Nanobody mutations against the molybdopterin synthase sulfur carrier subunit

This site on the molybdopterin synthase sulfur carrier subunit from Actinomycetes poses a mixed chemical problem. Leucines and an alanine lie among aspartates and lysines on a largely helical surface, so a binder must cover nonpolar groups while accommodating both kinds of charge. All structures and binding effects here are computed, not measured.

Target: MVDVTGISVRYFAAAADAAGCTKETLDLPATADLGQVKDLLLAKYGPGMQQVLSVSAFLVDSELTRDLTRTAGAQVDVLPPFAGG

Starting nanobody: EVQVVESGGGLVQPGGSLRLSCAASGFSSDAKIRAFGWYRQAPGNQHERVAIIFAGGDTEYPDSVKGRFTISRDNAKNTGYLQMNSLKSEDTAVYYCATILLYSDNTIKLYWGQGTQVTVSS

Predicted starting complex, target first:
């Protein structure tokens, strides 16, 4: 069921603050969806990340999306809104 | 090694109820269960997140089950539960438990169970 290839996640702005880092690799196959990515991030970083992710979009293959059923692929960027919320 | 075992599935009529259980075991003492989640997959469909409960008690549900399904956990037993009420034919699926563990080296891992069949049929 699960391929072990890892997903590289980059965190921007408030997401980097919540994670305490700008990048990490999650132990999930690239075939995992963004919902699974979100669930791991919430489980790892807790309420601060929950608030950030509630207003964030994901960048996957150069497309901005909030569709949690979208396949994550090898790299996912977490993009909260900036100025002008 | 880490085991995640679901139970409680079965055949039920529309409007009925089922309670699913998810027991996690076999993880090292430096691991903490940070979440129990339930996902489901009907034939030919992608899996769908149905419920998740985090270590702090926060829960999330999609609109399709909100108000009908309730997730809970018993930390002493390392077990998560999904109470499913007012079941509909579209709830028919294999339900998978996901257990998310955080290790002392900050490694976060998701472990899947084998699934339990829920069939809602009149």
């Amino acid at each position: 069921m699960v391929d072990v290839t890892g997903i590289s996640v980059r965190y921007f702005a408030a997401a980097a603050d919540a994670a305490g880092c700008t990048k990490e690799t999650l132990d999930l196959p690239a075939t995992a969806d963004l919902g699974q990515v979100k669930d791991l991030l919430l489980a790892k970083y807790g309420p601060g990340m929950q608030q950030v992710l509630s207003v964030s979009a994901f960048l996957v293959d150069s497309e901005l999306t909030r569709d949690l059923t979208r396949t994550a692929g090898a790299q996912v960027d977490v993009l909260p809104p900036f100025a002008g919320g | 090694e880490v085991q995640v075992v679901e139970s409680g599935g079965g055949l039920v009529q529309p409007g009925g109820s089922l309670r699913l259980s998810c027991a996690a075991s076999g993880f090292s003492s430096d691991a903490k269960i940070r979440a129990f989640g339930w996902y489901r997959q009907a034939p030919g469909n992608q899996h769908e997140r149905v419920a998740i409960i985090f270590a702090g008690g926060d829960t999330e549900y999609p609109d399709s089950v909100k108000g009908r399904f309730t997730i809970s956990r018993d930390n002493a037993k390392n077990t998560g539960y999904l109470q499913m009420n007012s079941l509909k034919s579209e709830d028919t699926a294999v339900y998978y438990c996901a257990t998310i563990l955080l290790y002392s080296d900050n490694t976060i891992k998701l472990y899947w169970g084998q699934g339990t069949q829920v069939t809602v049929s009149s």

Numbering is sequential along each chain and follows no antibody scheme. Each step mutates the working design, meaning the best nanobody so far.

Step 1 changes isoleucine 52 to glycine in CDR2 and lysine 109 to tyrosine in CDR3. Ile52 rests against target Asp39, and Lys109 forms a salt bridge with target Asp27. The variant is predicted to associate far less readily than the working design. No reliable pose emerges, and lost packing or lost charge pairing could be responsible.

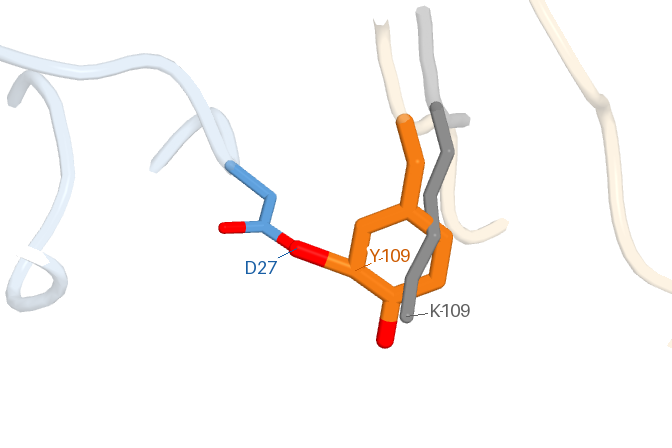
Lysine 109 to tyrosine beside target Asp27, with the old side chain gray, the new one orange and the target blue. Dashes in these pictures mark polar contacts in a single prediction; the text follows the consensus of the predictions, so the two can differ.

Step 2 changes isoleucine 100 to tryptophan and asparagine 106 to aspartate, both in CDR3. Ile100 touches target Asp39, Leu40 and Ala43, while Asn106 makes a backbone hydrogen bond to target Lys44. In modelled binding, the pair is far inferior to the working design. Its placement is uncertain, though tryptophan may be too bulky here.

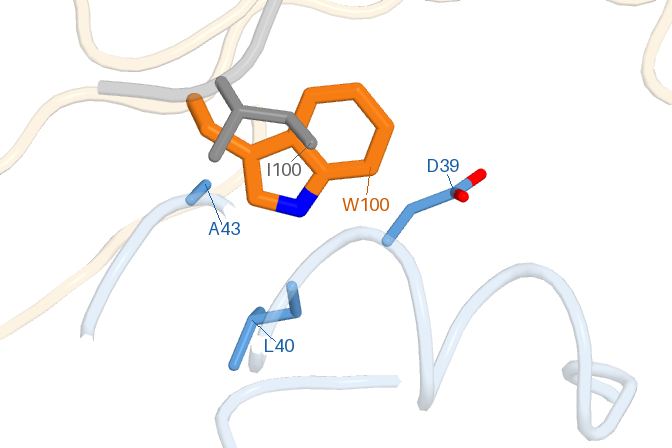
Isoleucine 100 to tryptophan near target Asp39, Leu40 and Ala43.

Step 3 changes isoleucine 100 to valine, shortening the side chain that meets those same three residues. Against the target, this makes for a worse predicted binder. Valine keeps target Leu40 and Ala43 but loses Asp39, suggesting that isoleucine's extra carbon provides useful packing.

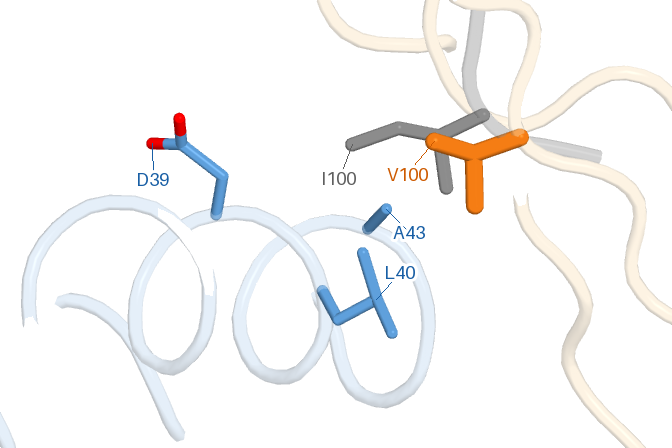
Isoleucine 100 to valine near target Asp39, Leu40 and Ala43.

Step 4 changes phenylalanine 54 to tyrosine in CDR2 and isoleucine 108 to leucine in CDR3. Phe54 contacts target Leu42 and Ala43, and Ile108 covers target Leu40, Ala43 and Lys44. The variant is expected to associate far less readily. With no dependable pose, contacts cannot explain why such conservative mutations cost so much.

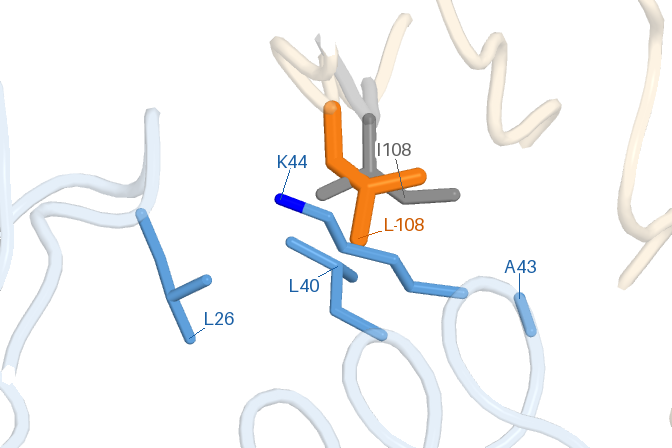
Isoleucine 108 to leucine near target Leu40, Ala43 and Lys44.

Step 5 changes isoleucine 100 to arginine and asparagine 106 to tryptophan, at the contacts with target Leu40 and Lys44 respectively. Computed binding is far inferior. The complex is unresolved, and burying arginine's charge is one possible cause.

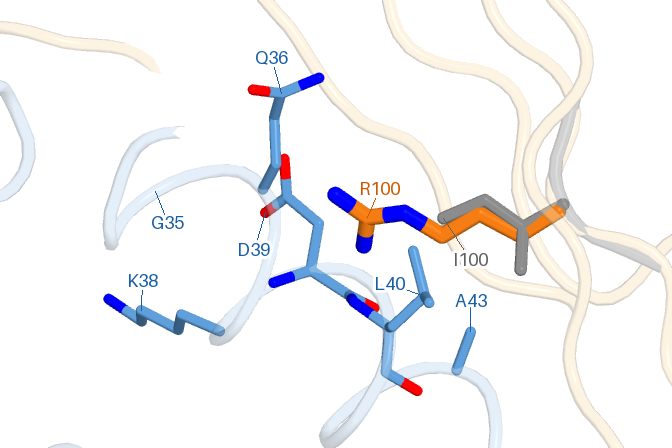
Isoleucine 100 to arginine, overlaid on the earlier pose near target Asp39, Leu40 and Ala43.

Step 6 combines phenylalanine 54 to isoleucine with isoleucine 100 to arginine. Both original residues touch target Ala43. The result is a far worse predicted binder, without a trustworthy pose. Suspicion falls on the arginine shared with step 5, although neither step isolates it.

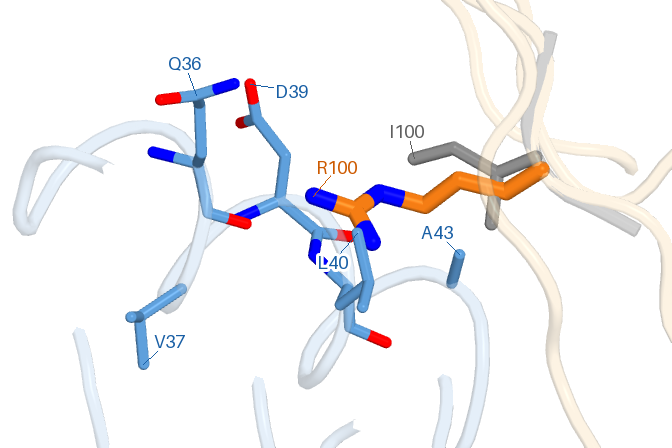
Isoleucine 100 to arginine, overlaid on the earlier pose near target Gln36, Asp39 and Leu40.

Step 7 changes arginine 34 to leucine in CDR1. Arg34 lies against target Ala43 and hydrogen bonds to its backbone. The variant is predicted to associate far less readily. It cannot be placed reliably, but leucine's side chain has no hydrogen bond donor, so losing that bond is a likely cause.

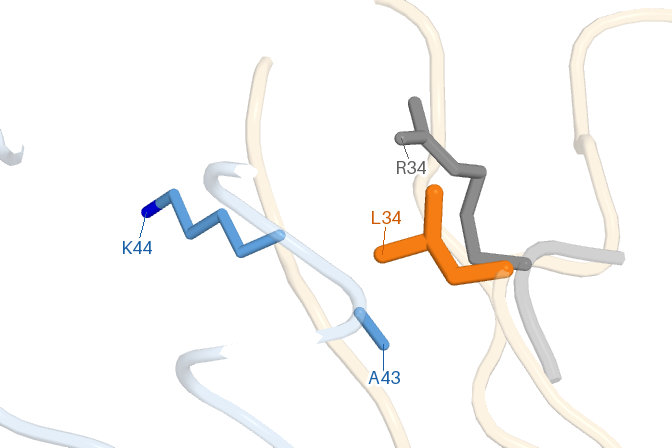
Arginine 34 to leucine, overlaid on the earlier pose near target Ala43 and Lys44.

Step 8 changes isoleucine 100 to lysine, at the contact with target Asp39, Leu40 and Ala43. Modelled binding is far inferior, and no clear pose emerges. Although Asp39 offers an opposite charge, the position seems to need compact nonpolar packing.

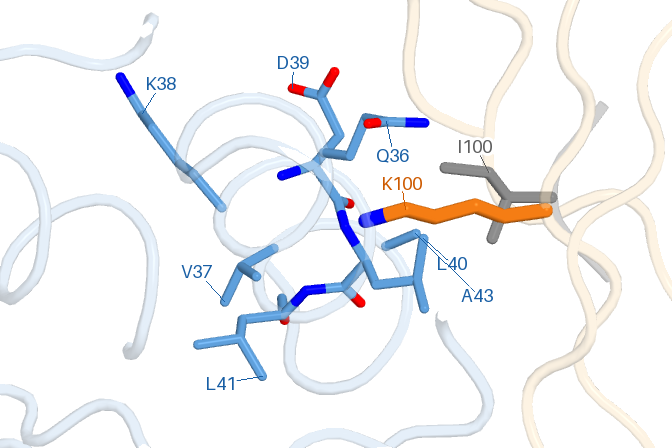
Isoleucine 100 to lysine, overlaid on the earlier pose near target Asp39, Leu40 and Ala43.

Step 9 changes leucine 110 to glutamine in CDR3. Leu110 touches target Leu28 and Leu40. This makes for a better predicted binder, and the mutation joins the working design. Gln110 retains only the Leu40 contact, so packing does not explain the gain. An amide may be better suited to the polar target Gln36 nearby.

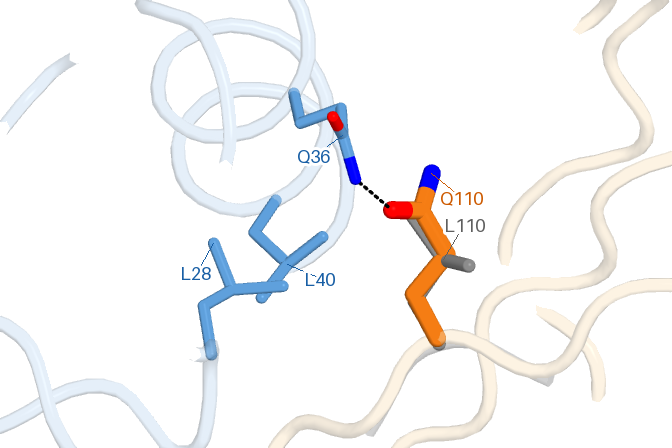
Leucine 110 to glutamine near target Leu28, Gln36 and Leu40.

Step 10 changes glutamate 60 to leucine in CDR2 and isoleucine 108 to glutamate. Glu60 pairs with target Lys38, while Ile108 covers target Leu40, Ala43 and Lys44. The variant is expected to associate far less readily than the working design. Its pose is uncertain, but removing a salt bridge and putting charge on a nonpolar patch could each hurt.

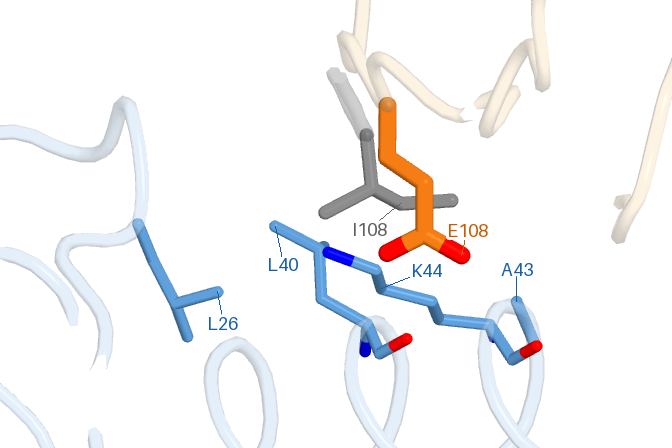
Isoleucine 108 to glutamate, overlaid on the earlier pose near target Leu40, Ala43 and Lys44.

Step 11 changes arginine 34 to isoleucine and isoleucine 108 to serine, replacing two residues that meet target Ala43. In computed binding, the pair is far inferior. No convincing complex results, plausibly because arginine's hydrogen bond and isoleucine's packing surface are both removed.

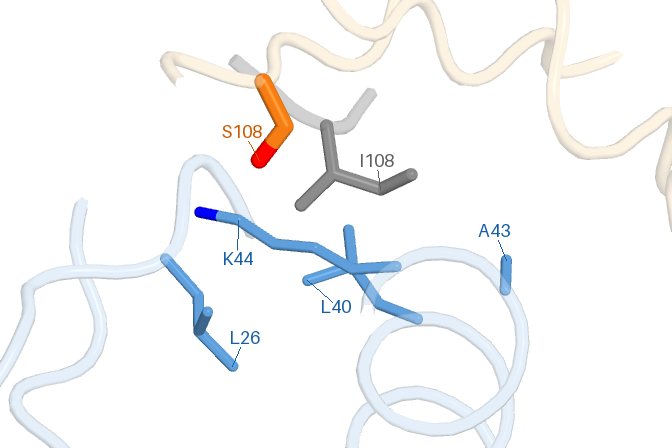
Isoleucine 108 to serine near target Leu40, Ala43 and Lys44.

Step 12 changes asparagine 106 to aspartate and glutamine 110 to histidine. In the working design, Asn106 both touches target Lys44 and makes a backbone hydrogen bond to it, while Gln110 touches target Leu40. The result is a far worse predicted binder. Asp106 keeps the hydrogen bond but loses the packing, and His110 still meets Leu40. So small a difference does not readily explain the drop.

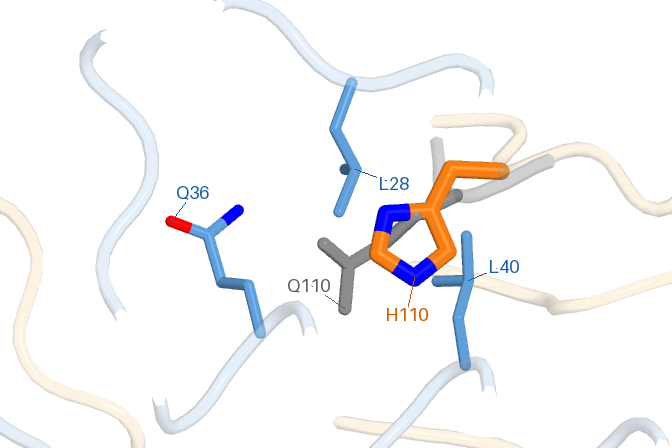
Glutamine 110 to histidine near target Leu28, Gln36 and Leu40.

Step 13 changes aspartate 58 to glutamate in CDR2 and lysine 109 to aspartate. Asp58 only grazes target Gln50, whereas Lys109 pairs with target Asp27. The variant is predicted to associate far less readily. There is no reliable pose, but the charge reversal at 109 could turn attraction into repulsion.

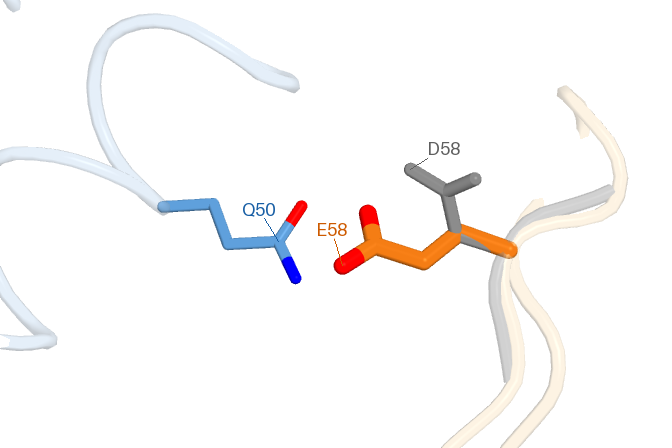
Aspartate 58 to glutamate, overlaid on the earlier pose near target Gln50.

Step 14 changes isoleucine 100 to arginine alone, at the contact with target Asp39, Leu40 and Ala43. Modelled binding is far inferior, with no settled pose. Arginine is thus sufficient for a large loss, probably because, like lysine, it is too long and charged for this spot.

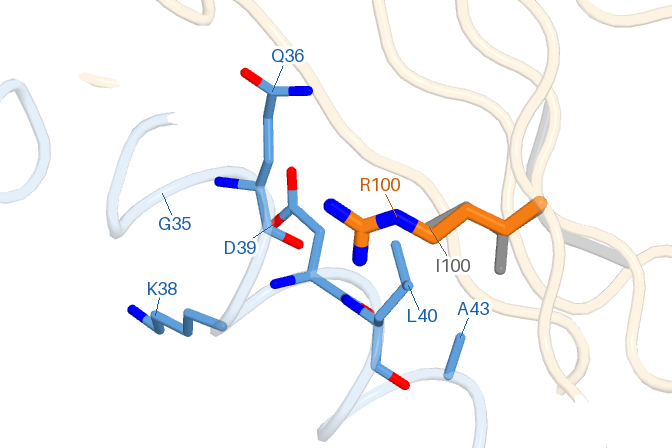
Isoleucine 100 to arginine, overlaid on the earlier pose near target Lys38, Asp39 and Leu40.

Step 15 changes isoleucine 108 to glutamine and glutamine 110 to valine. Both original residues contact target Leu40. Together the mutations make for a far worse predicted binder of uncertain placement. The polar and nonpolar roles of these positions may not be interchangeable.

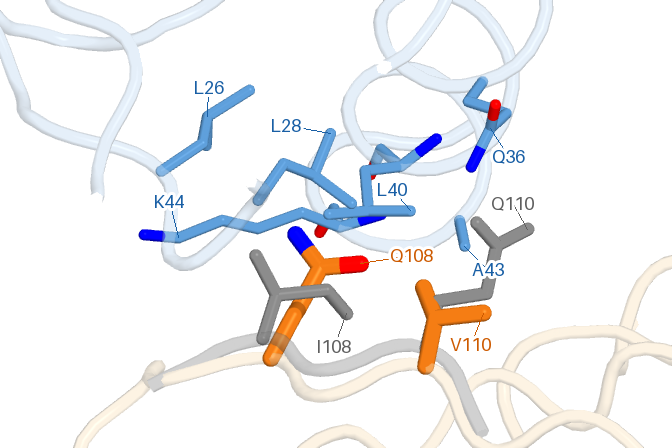
Isoleucine 108 to glutamine and glutamine 110 to valine, overlaid on the earlier pose near target Gln36, Leu40 and Lys44.

Step 16 changes phenylalanine 54 to isoleucine and lysine 109 to arginine. Phe54 lies on target Leu42 and Ala43, and Lys109 pairs with target Asp27. The variant is predicted to associate far more readily, and both mutations are kept. Arg109 preserves the salt bridge, while Ile54 keeps target Leu42 and trades Ala43 for Gly46 and Pro47. Binder Ala35, Arg49 and Ile52 gain contacts with target Ala43, Leu68 and Leu42 respectively. The nanobody may be seated more snugly, though neither mutation can be credited alone. Ile54 also appears in step 6, where Arg100 probably accounts for the loss.

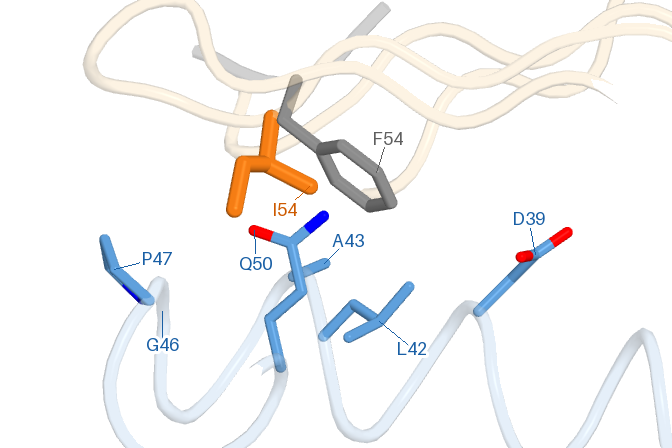
Phenylalanine 54 to isoleucine near target Leu42, Ala43, Gly46 and Pro47.

The best design overall carries leucine 110 to glutamine, phenylalanine 54 to isoleucine and lysine 109 to arginine. Its predicted binding is far better than that of the starting nanobody. Its interface is modelled with confidence and includes a hydrogen bond from binder Gln110 to target Gln36.

Final nanobody: EVQVVESGGGLVQPGGSLRLSCAASGFSSDAKIRAFGWYRQAPGNQHERVAIIIAGGDTEYPDSVKGRFTISRDNAKNTGYLQMNSLKSEDTAVYYCATILLYSDNTIRQYWGQGTQVTVSS

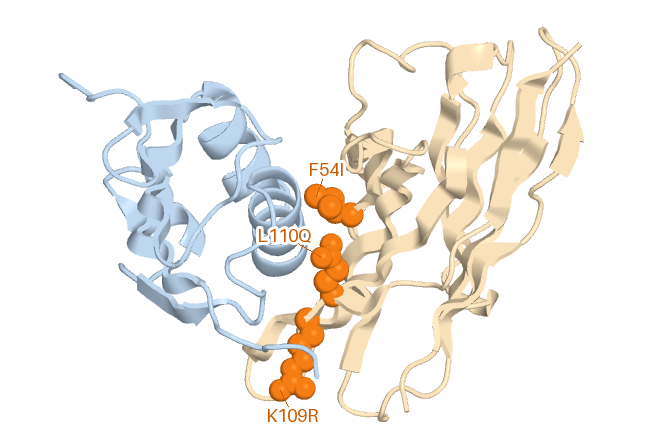
The whole final complex, with the target pale blue, the binder pale orange and the mutated side chains as orange spheres.

The predictions favor a binder that covers target Leu40 and Ala43 with branched nonpolar side chains. Isoleucine is the best residue tried at binder position 100, and it also appears preferred at 108, although that position is only ever mutated alongside another. Binder Ile52 and Ile54 extend the nonpolar surface over target Leu42.

Around this core, the predictions favor matched polar partners, most directly binder Arg34 at the backbone of target Ala43 and binder Gln110 near target Gln36. The best design also pairs its Arg109 with target Asp27, its Glu60 with target Lys38, and its unmutated framework residues Tyr39 and Arg49 with target Asp39. The changes to avoid are a shorter or positively charged side chain at 100 and loss of the donor at 34. Paired mutations also argue, less directly, against bulk at 100, polar residues at 108 and breaking the salt bridges at 60 and 109.